The target is a DUF6876 domain-containing protein from Chryseobacterium, with this sequence: MTKRIKRRNSANELYDNYTFPQKLIQYRNGIHITEGIYDIVHNENFSQIIDIICRHKKNFEVEIWKFSRQHENRFTLMASNTLNIPFLKLENIEADFYFDDLILIKKNRLICLPIEENLY

Its site is made largely of two loops, and a 64-residue minibinder is modelled against them. The starting design is: NNYIMTTKEIKEIVKIIRRLMGEYGFDPNDEELLTKLFVYVTDQVENDLELIEKLLIEKIKEYQ

Predicted structure:
């Protein structure tokens, strides 16, 4: 009997072995992604969310994007600037995502995991 | 061309917002109001502090 554990770690805690710079991957709209983001997109079926981030028209020098489970398969995507002022909140996003949350950083037209931020 | 708002610019706008909140009788630490005003003005104007302040004054009067 295999069923999903109700409480899961943050994806950031399990995607934590990205400690060396690698070649950046061109994604969409002139935005690049890191190896960690590439792995999450393919392993966790996350392209829908990365696409939303790439298409968002308001741009800050550093953006903190948080994807968080509300309940079951419904999620909130929230984005804040460096002063923690939220500038986007999308609720009830349907996703098949194993973890309870994931934090992403967007800066310099790059989307990366927090652990990767200082490598590039 | 996509305008990218720097951390310095964000700080300047927030400082203006908090000052105006105090001047118009609101708690300058009301983070919900600050967020509403910040999102409002940054959706309207990219890099014009004079226009930003003018728009903020008109908007904050609506909340009184």
């Amino acid at each position: 009997m295999t069923k999903r554990i109700k409480r899961r770690n943050s994806a950031n805690e399990l995607y934590d072995n990205y400690t060396f710079p690698q070649k950046l991957i061109q994604y969409r709209n002139g935005i690049h992604i890191t190896e960690g983001i590439y792995d999450i997109v393919h392993n966790e079926n996350f392209s829908q969310i990365i696409d939303i981030i790439c298409r968002h028209k308001k741009n800050f020098e550093v953006e903190i994007w948080k994807f968080s489970r509300q309940h079951e398969n419904r999620f909130t995507l929230m984005a804040s600037n460096t002063l923690n002022i939220p500038f986007l909140k999308l609720e009830n996003i349907e996703a098949d995502f194993y973890f309870d949350d994931l934090i992403l950083i967007k800066k310099n037209r790059l989307i990366c995991l927090p652990i990767e931020e200082n490598l590039y | 061309n996509n305008y990218i708002m720097t951390t310095k610019e964000i700080k300047e706008i927030v400082k203006i917002i908090r000052r105006l909140m105090g001047e118009y009788g609101f708690d300058p630490n009301d983070e919900e109001l600050l967020t509403k005003l910040f999102v409002y003005v940054t959706d309207q104007v990219e890099n014009d502090l004079e226009l930003i302040e003018k728009l903020l004054i008109e908007k904050i009067k609506e909340y009184q």

One target loop presents Lys58, Asn59, Phe60, Glu61 and Val62. The other presents Asn81, Thr82, Leu83, Ile85 and Pro86, and leads into a strand at Phe87. The binder lays its N-terminal loop along the first of these, while two helices cover the hydrophobic patch of target Phe60, Leu83 and Ile85. All structures and binding outcomes here come from computation, not measurement. Every edit is to the binder, and each design is built from the running best and compared with it.

The first design has tyrosine in place of both Met5 and Asn47. Met5, in the N-terminal loop, forms backbone-to-backbone hydrogen bonds with target Asn59 and Glu61 and rests on Phe60; Asn47, in a later loop, has no lasting contact. Computed binding is about the same, and the start remains the running best. Tyr5 repeats methionine's contacts, probably because backbone pairing asks little of the side chain, and Tyr47 finds no steady partner.

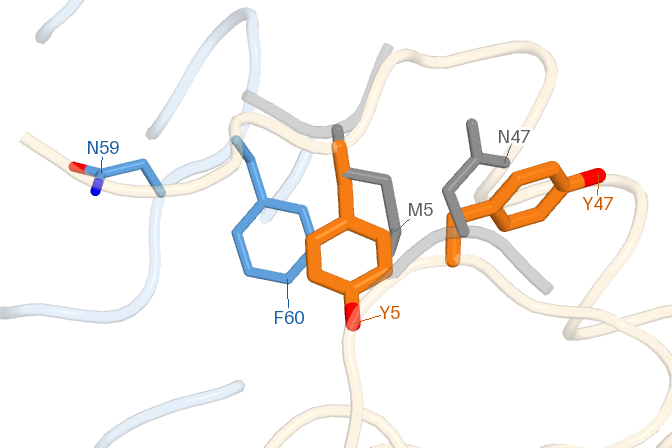
Tyrosine in place of Met5 and Asn47, with old side chains gray, new ones orange, and target Asn59 and Phe60 blue. Each close-up shows one of several predicted models, with close polar atoms joined by dashes; the text counts only contacts that most of the models share.

The next design puts isoleucine in place of Thr7 and methionine in place of Phe38. Thr7, in the first helix, hydrogen-bonds to target Glu61 and Thr82; Phe38, in the second, lies against target Phe60 and Ile85. Computed binding goes down, and the binder cannot be placed reliably. Losing either the hydroxyl or the aromatic ring could be responsible.

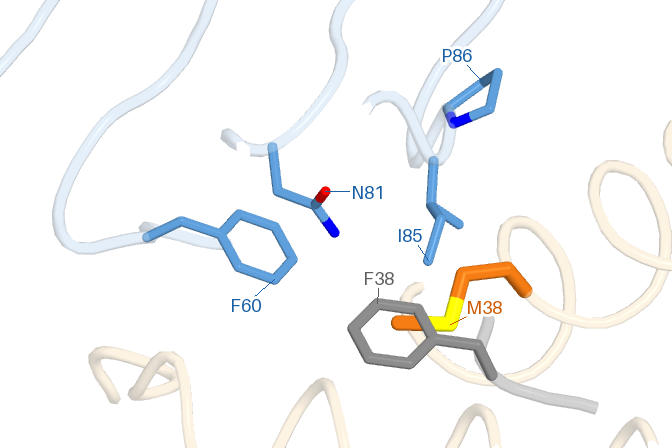
Methionine in place of Phe38, with target Phe60, Asn81, Ile85 and Pro86.

Isoleucine in place of Thr7 then comes alone, at the same contact with target Glu61 and Thr82. Computed binding goes down, so this edit is harmful by itself. No dependable structure results, but isoleucine keeps threonine's branching without its hydroxyl, which suggests that side-chain hydrogen bonding matters here.

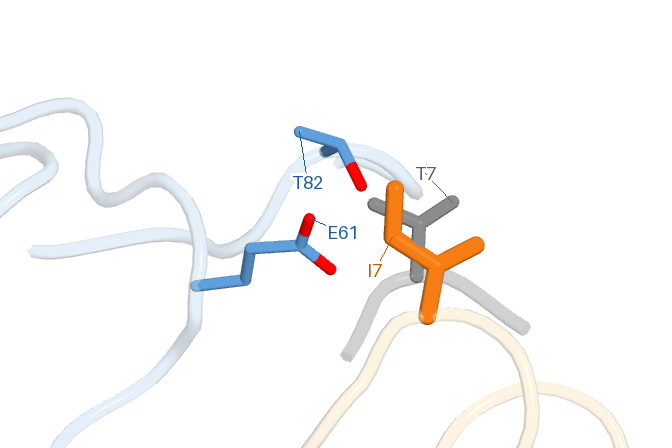
Isoleucine in place of Thr7, beside target Glu61 and Thr82.

In the second helix, serine in place of Thr35 is paired with histidine in place of Asp43. Thr35 sits on target Ile85 and Pro86, while Asp43 only grazes target Lys58. The pair sends computed binding down and leaves the new contacts uncertain. Serine lacks a methyl group for packing, and histidine removes a negative charge near the lysine; either might explain it.

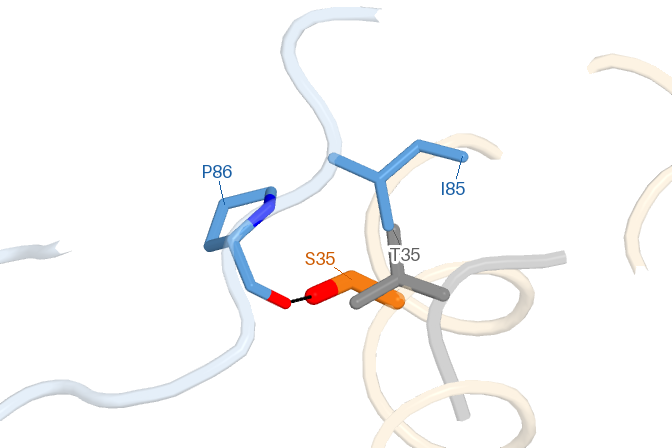
Serine in place of Thr35, beside target Ile85 and Pro86.

Another design has phenylalanine in place of Ile4 and tryptophan in place of Ile10. The loop residue Ile4 touches target Phe60 and Glu61, and Ile10 reaches from the first helix to target Phe60, Asn81 and Leu83. Computed binding goes down, with no trustworthy arrangement of the chains. Both replacements are larger, so crowding around Phe60 is plausible.

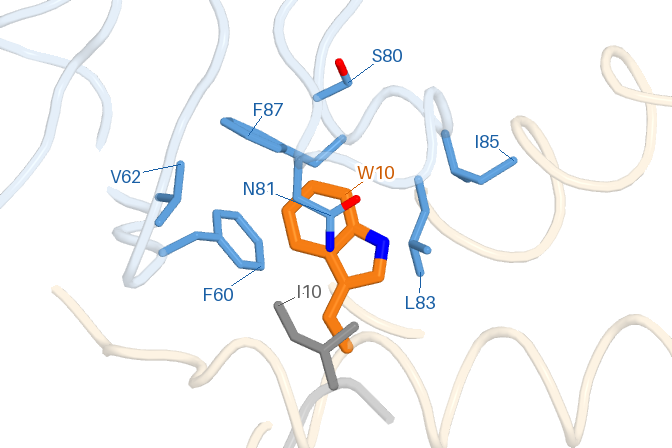
Tryptophan in place of Ile10, among target Phe60, Val62, Asn81, Leu83, Ile85 and Phe87.

Proline in place of Met5 changes the residue whose backbone pairs with target Asn59 and Glu61. Computed binding goes down. The binder's position is unresolved, but chemistry offers a likely cause: proline has no amide hydrogen to donate, and its ring restricts the backbone, so the pairing would be hard to keep.

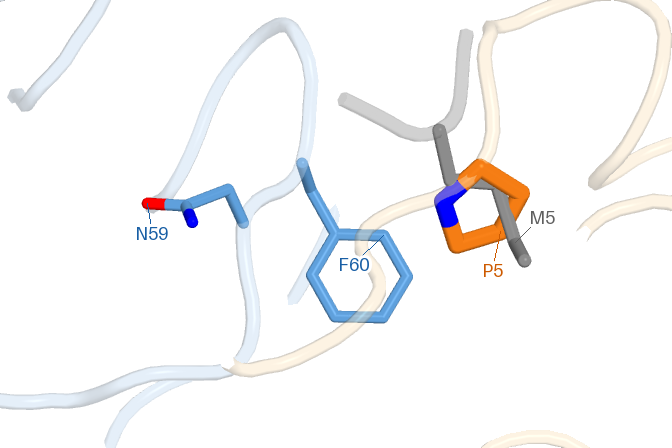
Proline in place of Met5, laid onto the earlier design's pose beside target Asn59 and Phe60.

Tyrosine in place of Thr35 alters the second helix where it meets target Ile85 and Pro86. Here computed binding goes down, and the modelled complex is too uncertain to read. The large, rigid ring may not fit where the compact threonine sits.

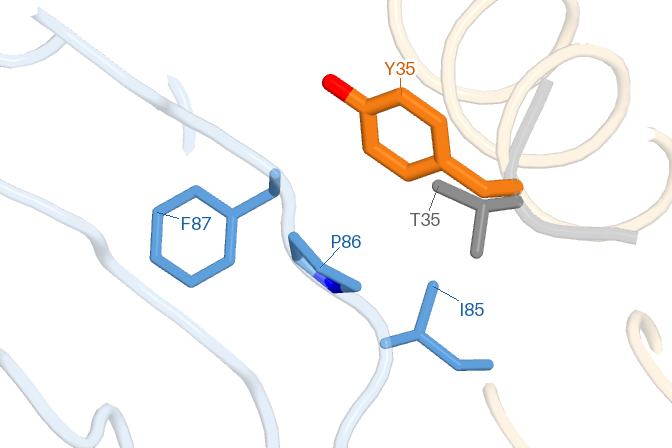
Tyrosine in place of Thr35, with target Ile85, Pro86 and Phe87.

Next come glutamine in place of Met5 and proline in place of Ile10. Both old residues touch target Phe60, with Met5 also pairing with the target backbone and Ile10 meeting Asn81 and Leu83. Computed binding goes down, and no clear docking emerges. Proline could distort the first helix and reduce its packing, though the glutamine's share is unknown.

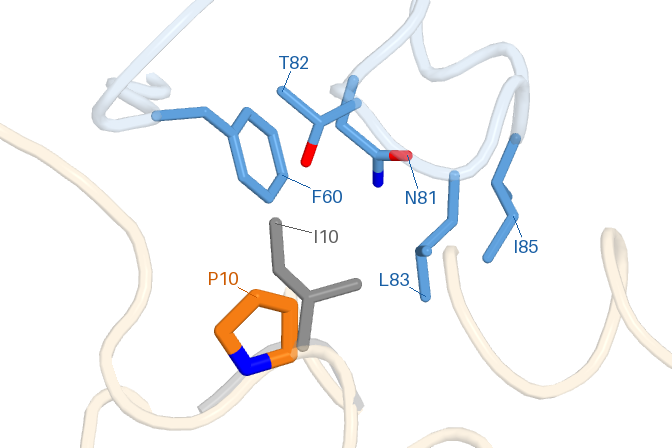
Proline in place of Ile10, overlaid on the earlier design's pose with target Phe60, Asn81, Thr82, Leu83 and Ile85.

Leucine in place of Val14 comes with tyrosine in place of Asp43. Val14, in the first helix, leans on target Leu83, and Asp43 lies just within reach of target Lys58. The result is that computed binding goes down. Without a reliable structure, extra bulk against Leu83 and lost charge near Lys58 both remain possible causes.

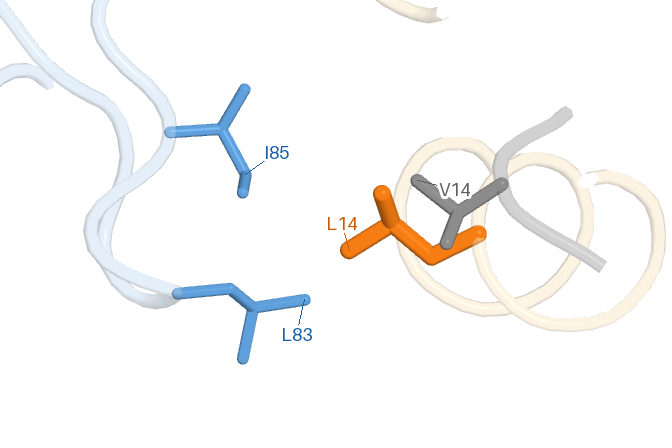
Leucine in place of Val14, beside target Leu83 and Ile85.

Tyrosine in place of Met5 returns, now with valine in place of Thr42. Met5 lies along target Asn59 to Glu61, and Thr42, in the second helix, has a backbone hydrogen bond to target Lys58. Computed binding holds roughly level, so neither edit is kept. Tyr5 preserves the loop contacts, while Val42 merely brushes target Lys58 and Phe60. The lost bond may be worth little, or the tyrosine may offset it.

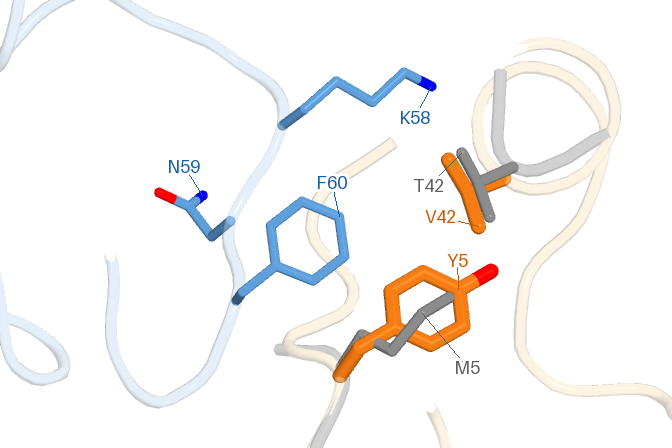
Tyrosine in place of Met5 and valine in place of Thr42, with target Lys58, Asn59 and Phe60.

Asparagine in place of Leu34 changes a second-helix residue that rests against target Ile85. Computed binding goes down, and the binder has no well-defined placement. A polar amide is presumably a poor substitute for leucine next to a hydrocarbon side chain.

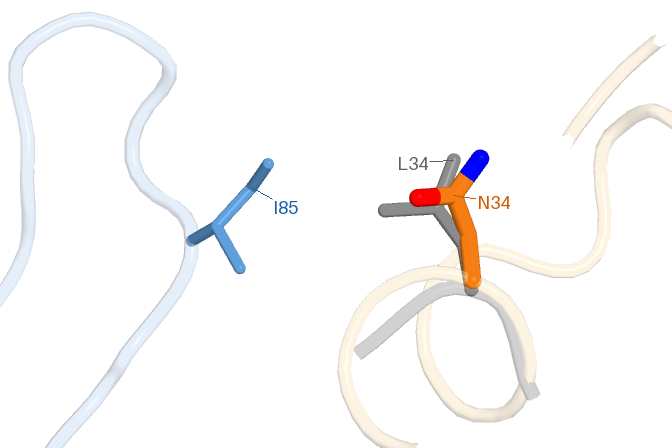
Asparagine in place of Leu34, set onto the earlier design's pose beside target Ile85.

The following design carries arginine in place of Ile4, which touches target Phe60 and Glu61, and valine in place of Ile10, which touches target Phe60, Asn81 and Leu83. Computed binding goes down. Its contacts cannot be read with confidence, but both edits could thin the hydrophobic cover on Phe60, one by introducing charge and the other by shortening a side chain.

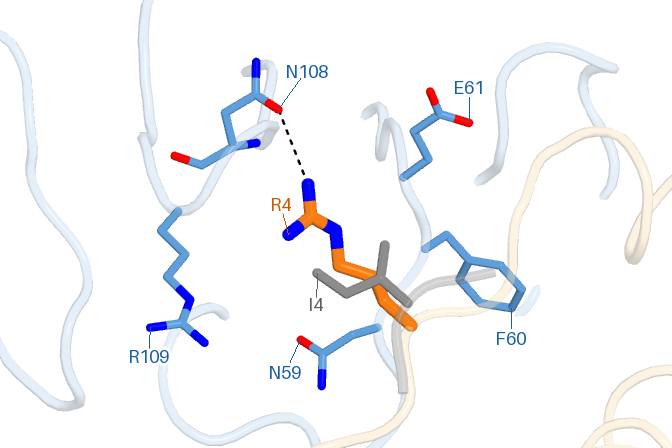
Arginine in place of Ile4, with target Asn59, Phe60, Glu61, Asn108 and Arg109.

Asparagine then goes in place of both Thr7 and Val39. Thr7 hydrogen-bonds to target Glu61 and Thr82, while Val39, in the second helix, hardly reaches target Pro86 and Phe87. Computed binding goes up, and this design becomes the running best.

Asn7 keeps the backbone bond to target Glu61 and the bond to Thr82, and now rests against Thr82, though the other bond to Glu61 is lost. Asn39 hydrogen-bonds to target Lys58 and the backbone of Pro86 and lies against Phe87. Binder Thr42 also gains a hydrogen bond to Lys58. An amide can both donate and accept, which probably lets Asn39 link the two target loops, but the gain cannot be assigned to either edit alone.

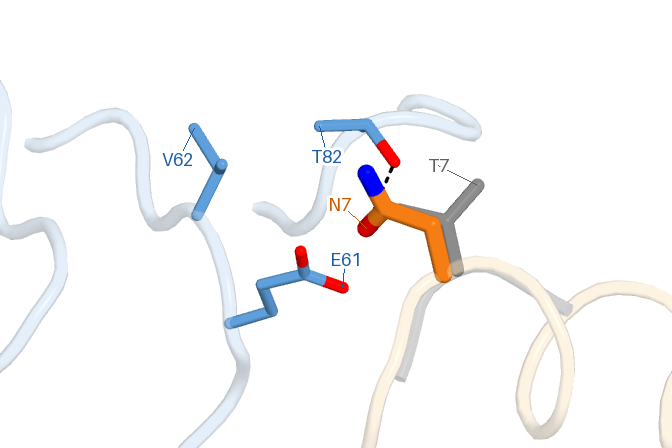
Asparagine in place of Thr7, with target Glu61, Val62 and Thr82.

On this background come arginine in place of Lys11 and isoleucine in place of Phe38. Lys11, in the first helix, lies on target Leu83, and Phe38 covers target Phe60 and Ile85. Computed binding goes down sharply, with no credible model of the complex. A smaller, branched residue may fail to span both loops as the ring does, although the arginine could also contribute.

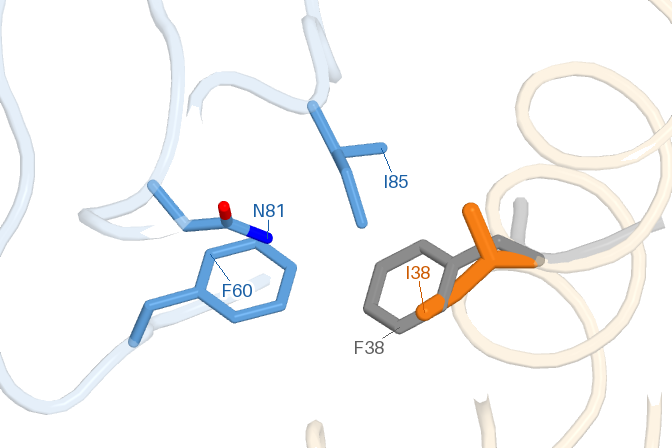
Isoleucine in place of Phe38, with target Phe60, Asn81 and Ile85.

Alanine in place of Val45 trims a loop residue that has no persistent contact with the target. Computed binding is essentially unchanged, and the edit is left behind. Ala45 makes no steady contact either, consistent with a position outside the interface.

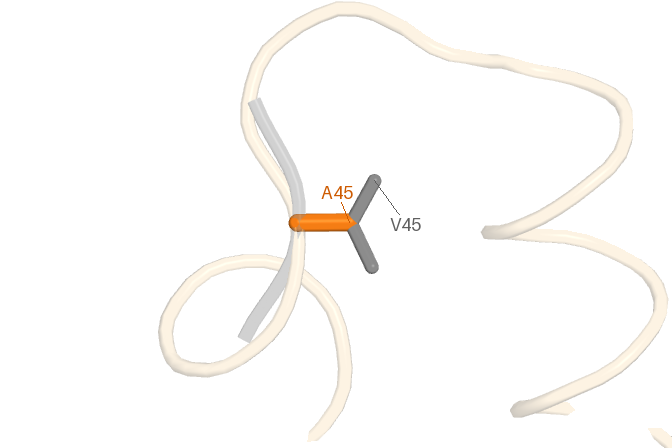
Alanine in place of Val45, with no target residue near enough to draw.

Methionine in place of Ile4 is combined with aspartate in place of Lys11. Ile4 contacts target Phe60 and Glu61, and Lys11 contacts target Leu83. Computed binding goes down by a wide margin, and the binding geometry is uncertain. Short, charged aspartate cannot offer Leu83 the hydrocarbon stretch that lysine does, a plausible cause that cannot be separated from the effect of the more flexible methionine.

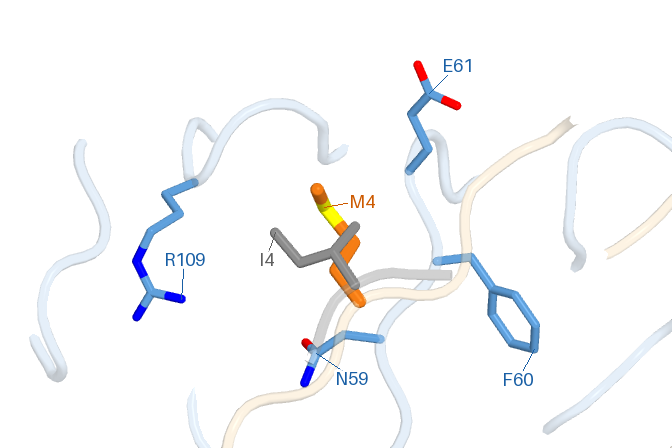
Methionine in place of Ile4, with target Asn59, Phe60, Glu61 and Arg109.

Tyrosine in place of Met5 now appears alone, where methionine still pairs with target Asn59 and Glu61 and touches Phe60. Computed binding goes up, and Tyr5 joins Asn7 and Asn39 in the running best. It keeps those contacts and adds packing against target Lys58. Elsewhere, binder Ile4 gains contact with target Asn59, and Asn7 stops packing against target Thr82. The earlier designs with Tyr5 come out level, but they carry second edits and lack these two asparagines. Perhaps the ring helps once Asn39 and Thr42 hold Lys58 in position.

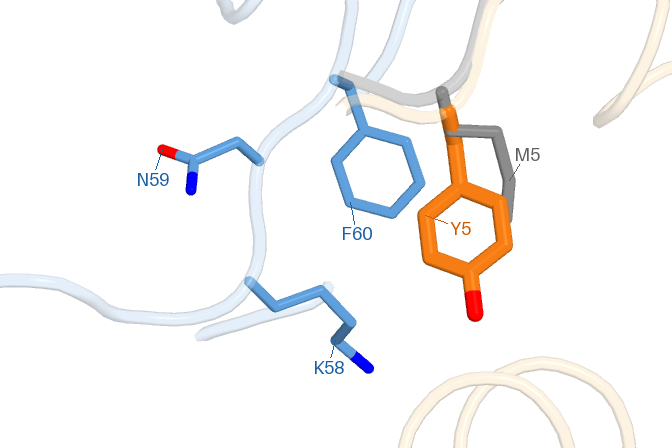
Tyrosine in place of Met5, with target Lys58, Asn59 and Phe60.

Valine in place of Ile4 comes next, with tyrosine in place of Asn47. Ile4 now touches target Asn59, Phe60 and Glu61, whereas Asn47 has no regular partner. Computed binding goes up, and both edits enter the running best. Val4 stays on Asn59 and Phe60 but leaves Glu61, binder Asn7 regains its packing against target Thr82, and Tyr47 makes no stable contact. The smaller branched residue may let the loop settle, but the contacts do not clearly explain the gain.

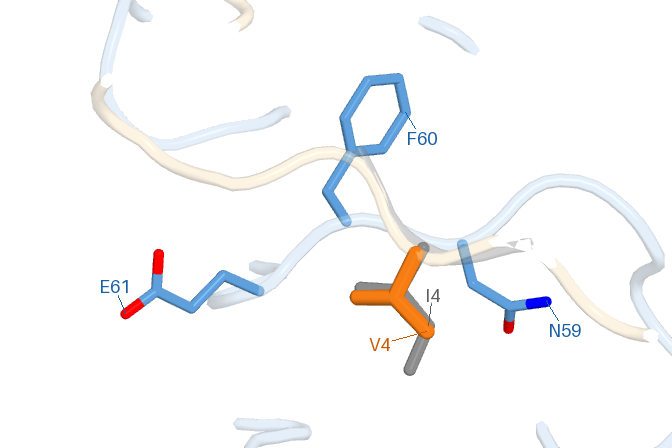
Valine in place of Ile4, with target Asn59, Phe60 and Glu61.

Glutamate in place of Thr35 revisits the contact with target Ile85 and Pro86. Computed binding hardly moves, so threonine stays. Glu35 touches the same two residues, probably through its methylene groups, and its flexibility may allow a fit that tyrosine's ring does not.

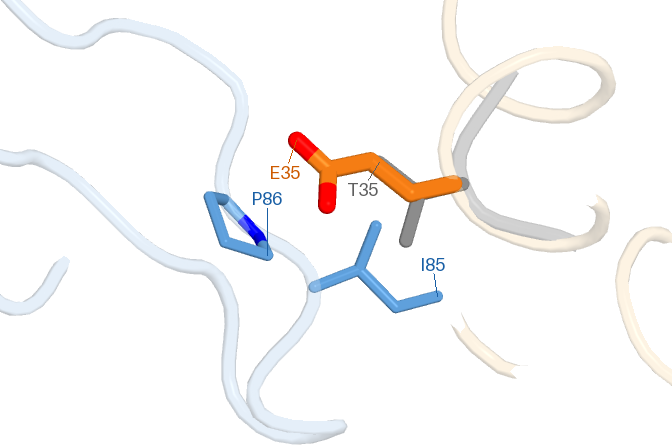
Glutamate in place of Thr35, beside target Ile85 and Pro86.

The best design overall carries Val4, Tyr5, Asn7, Asn39 and Tyr47, and its sequence is: NNYVYTNKEIKEIVKIIRRLMGEYGFDPNDEELLTKLFNYVTDQVEYDLELIEKLLIEKIKEYQ

From the start to this design, computed binding goes up greatly, and the interface is predicted with confidence. In this model, target Lys58 forms hydrogen bonds with binder Asn39 and Thr42 and a salt bridge with Asp43. Binder Tyr5 rests on target Phe60, without its earlier packing against Lys58.

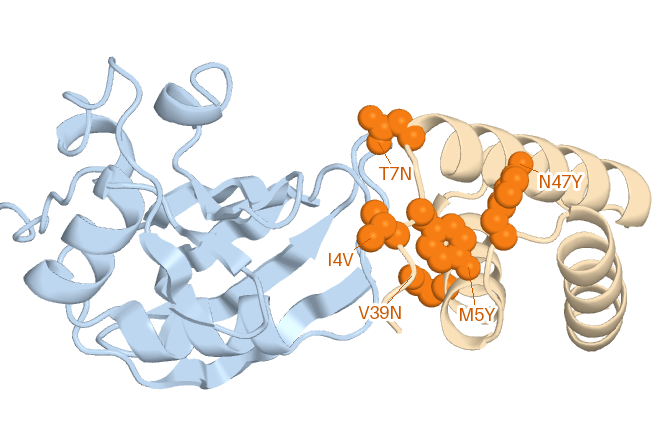
The whole final complex, with the target pale blue, the binder pale orange and side chains that differ from the start as orange spheres.

The predictions favor a binder that covers target Phe60, Leu83 and Ile85 with closely fitted nonpolar surfaces: Ile10, Val14, the ring of Phe38 and the long stem of Lys11. In the binder's N-terminal loop, they favor a small branched hydrophobic residue at position 4 and, at position 5, a residue such as tyrosine that covers target Phe60 while its backbone pairs with Asn59 and Glu61. Polar groups surround this core, with binder Asn7 at target Glu61 and Thr82, binder Asn39 between target Lys58 and Pro86, and binder Thr42 and Asp43 also at Lys58. Binder position 35 accepts threonine or glutamate against target Ile85 and Pro86.

Single edits to the binder argue against proline at 5, isoleucine at 7, asparagine at 34 and tyrosine at 35. The predictions also discourage the replacements tried at 10, 11, 14, 38 and 43, and long or aromatic side chains at 4, although that evidence comes only from paired edits.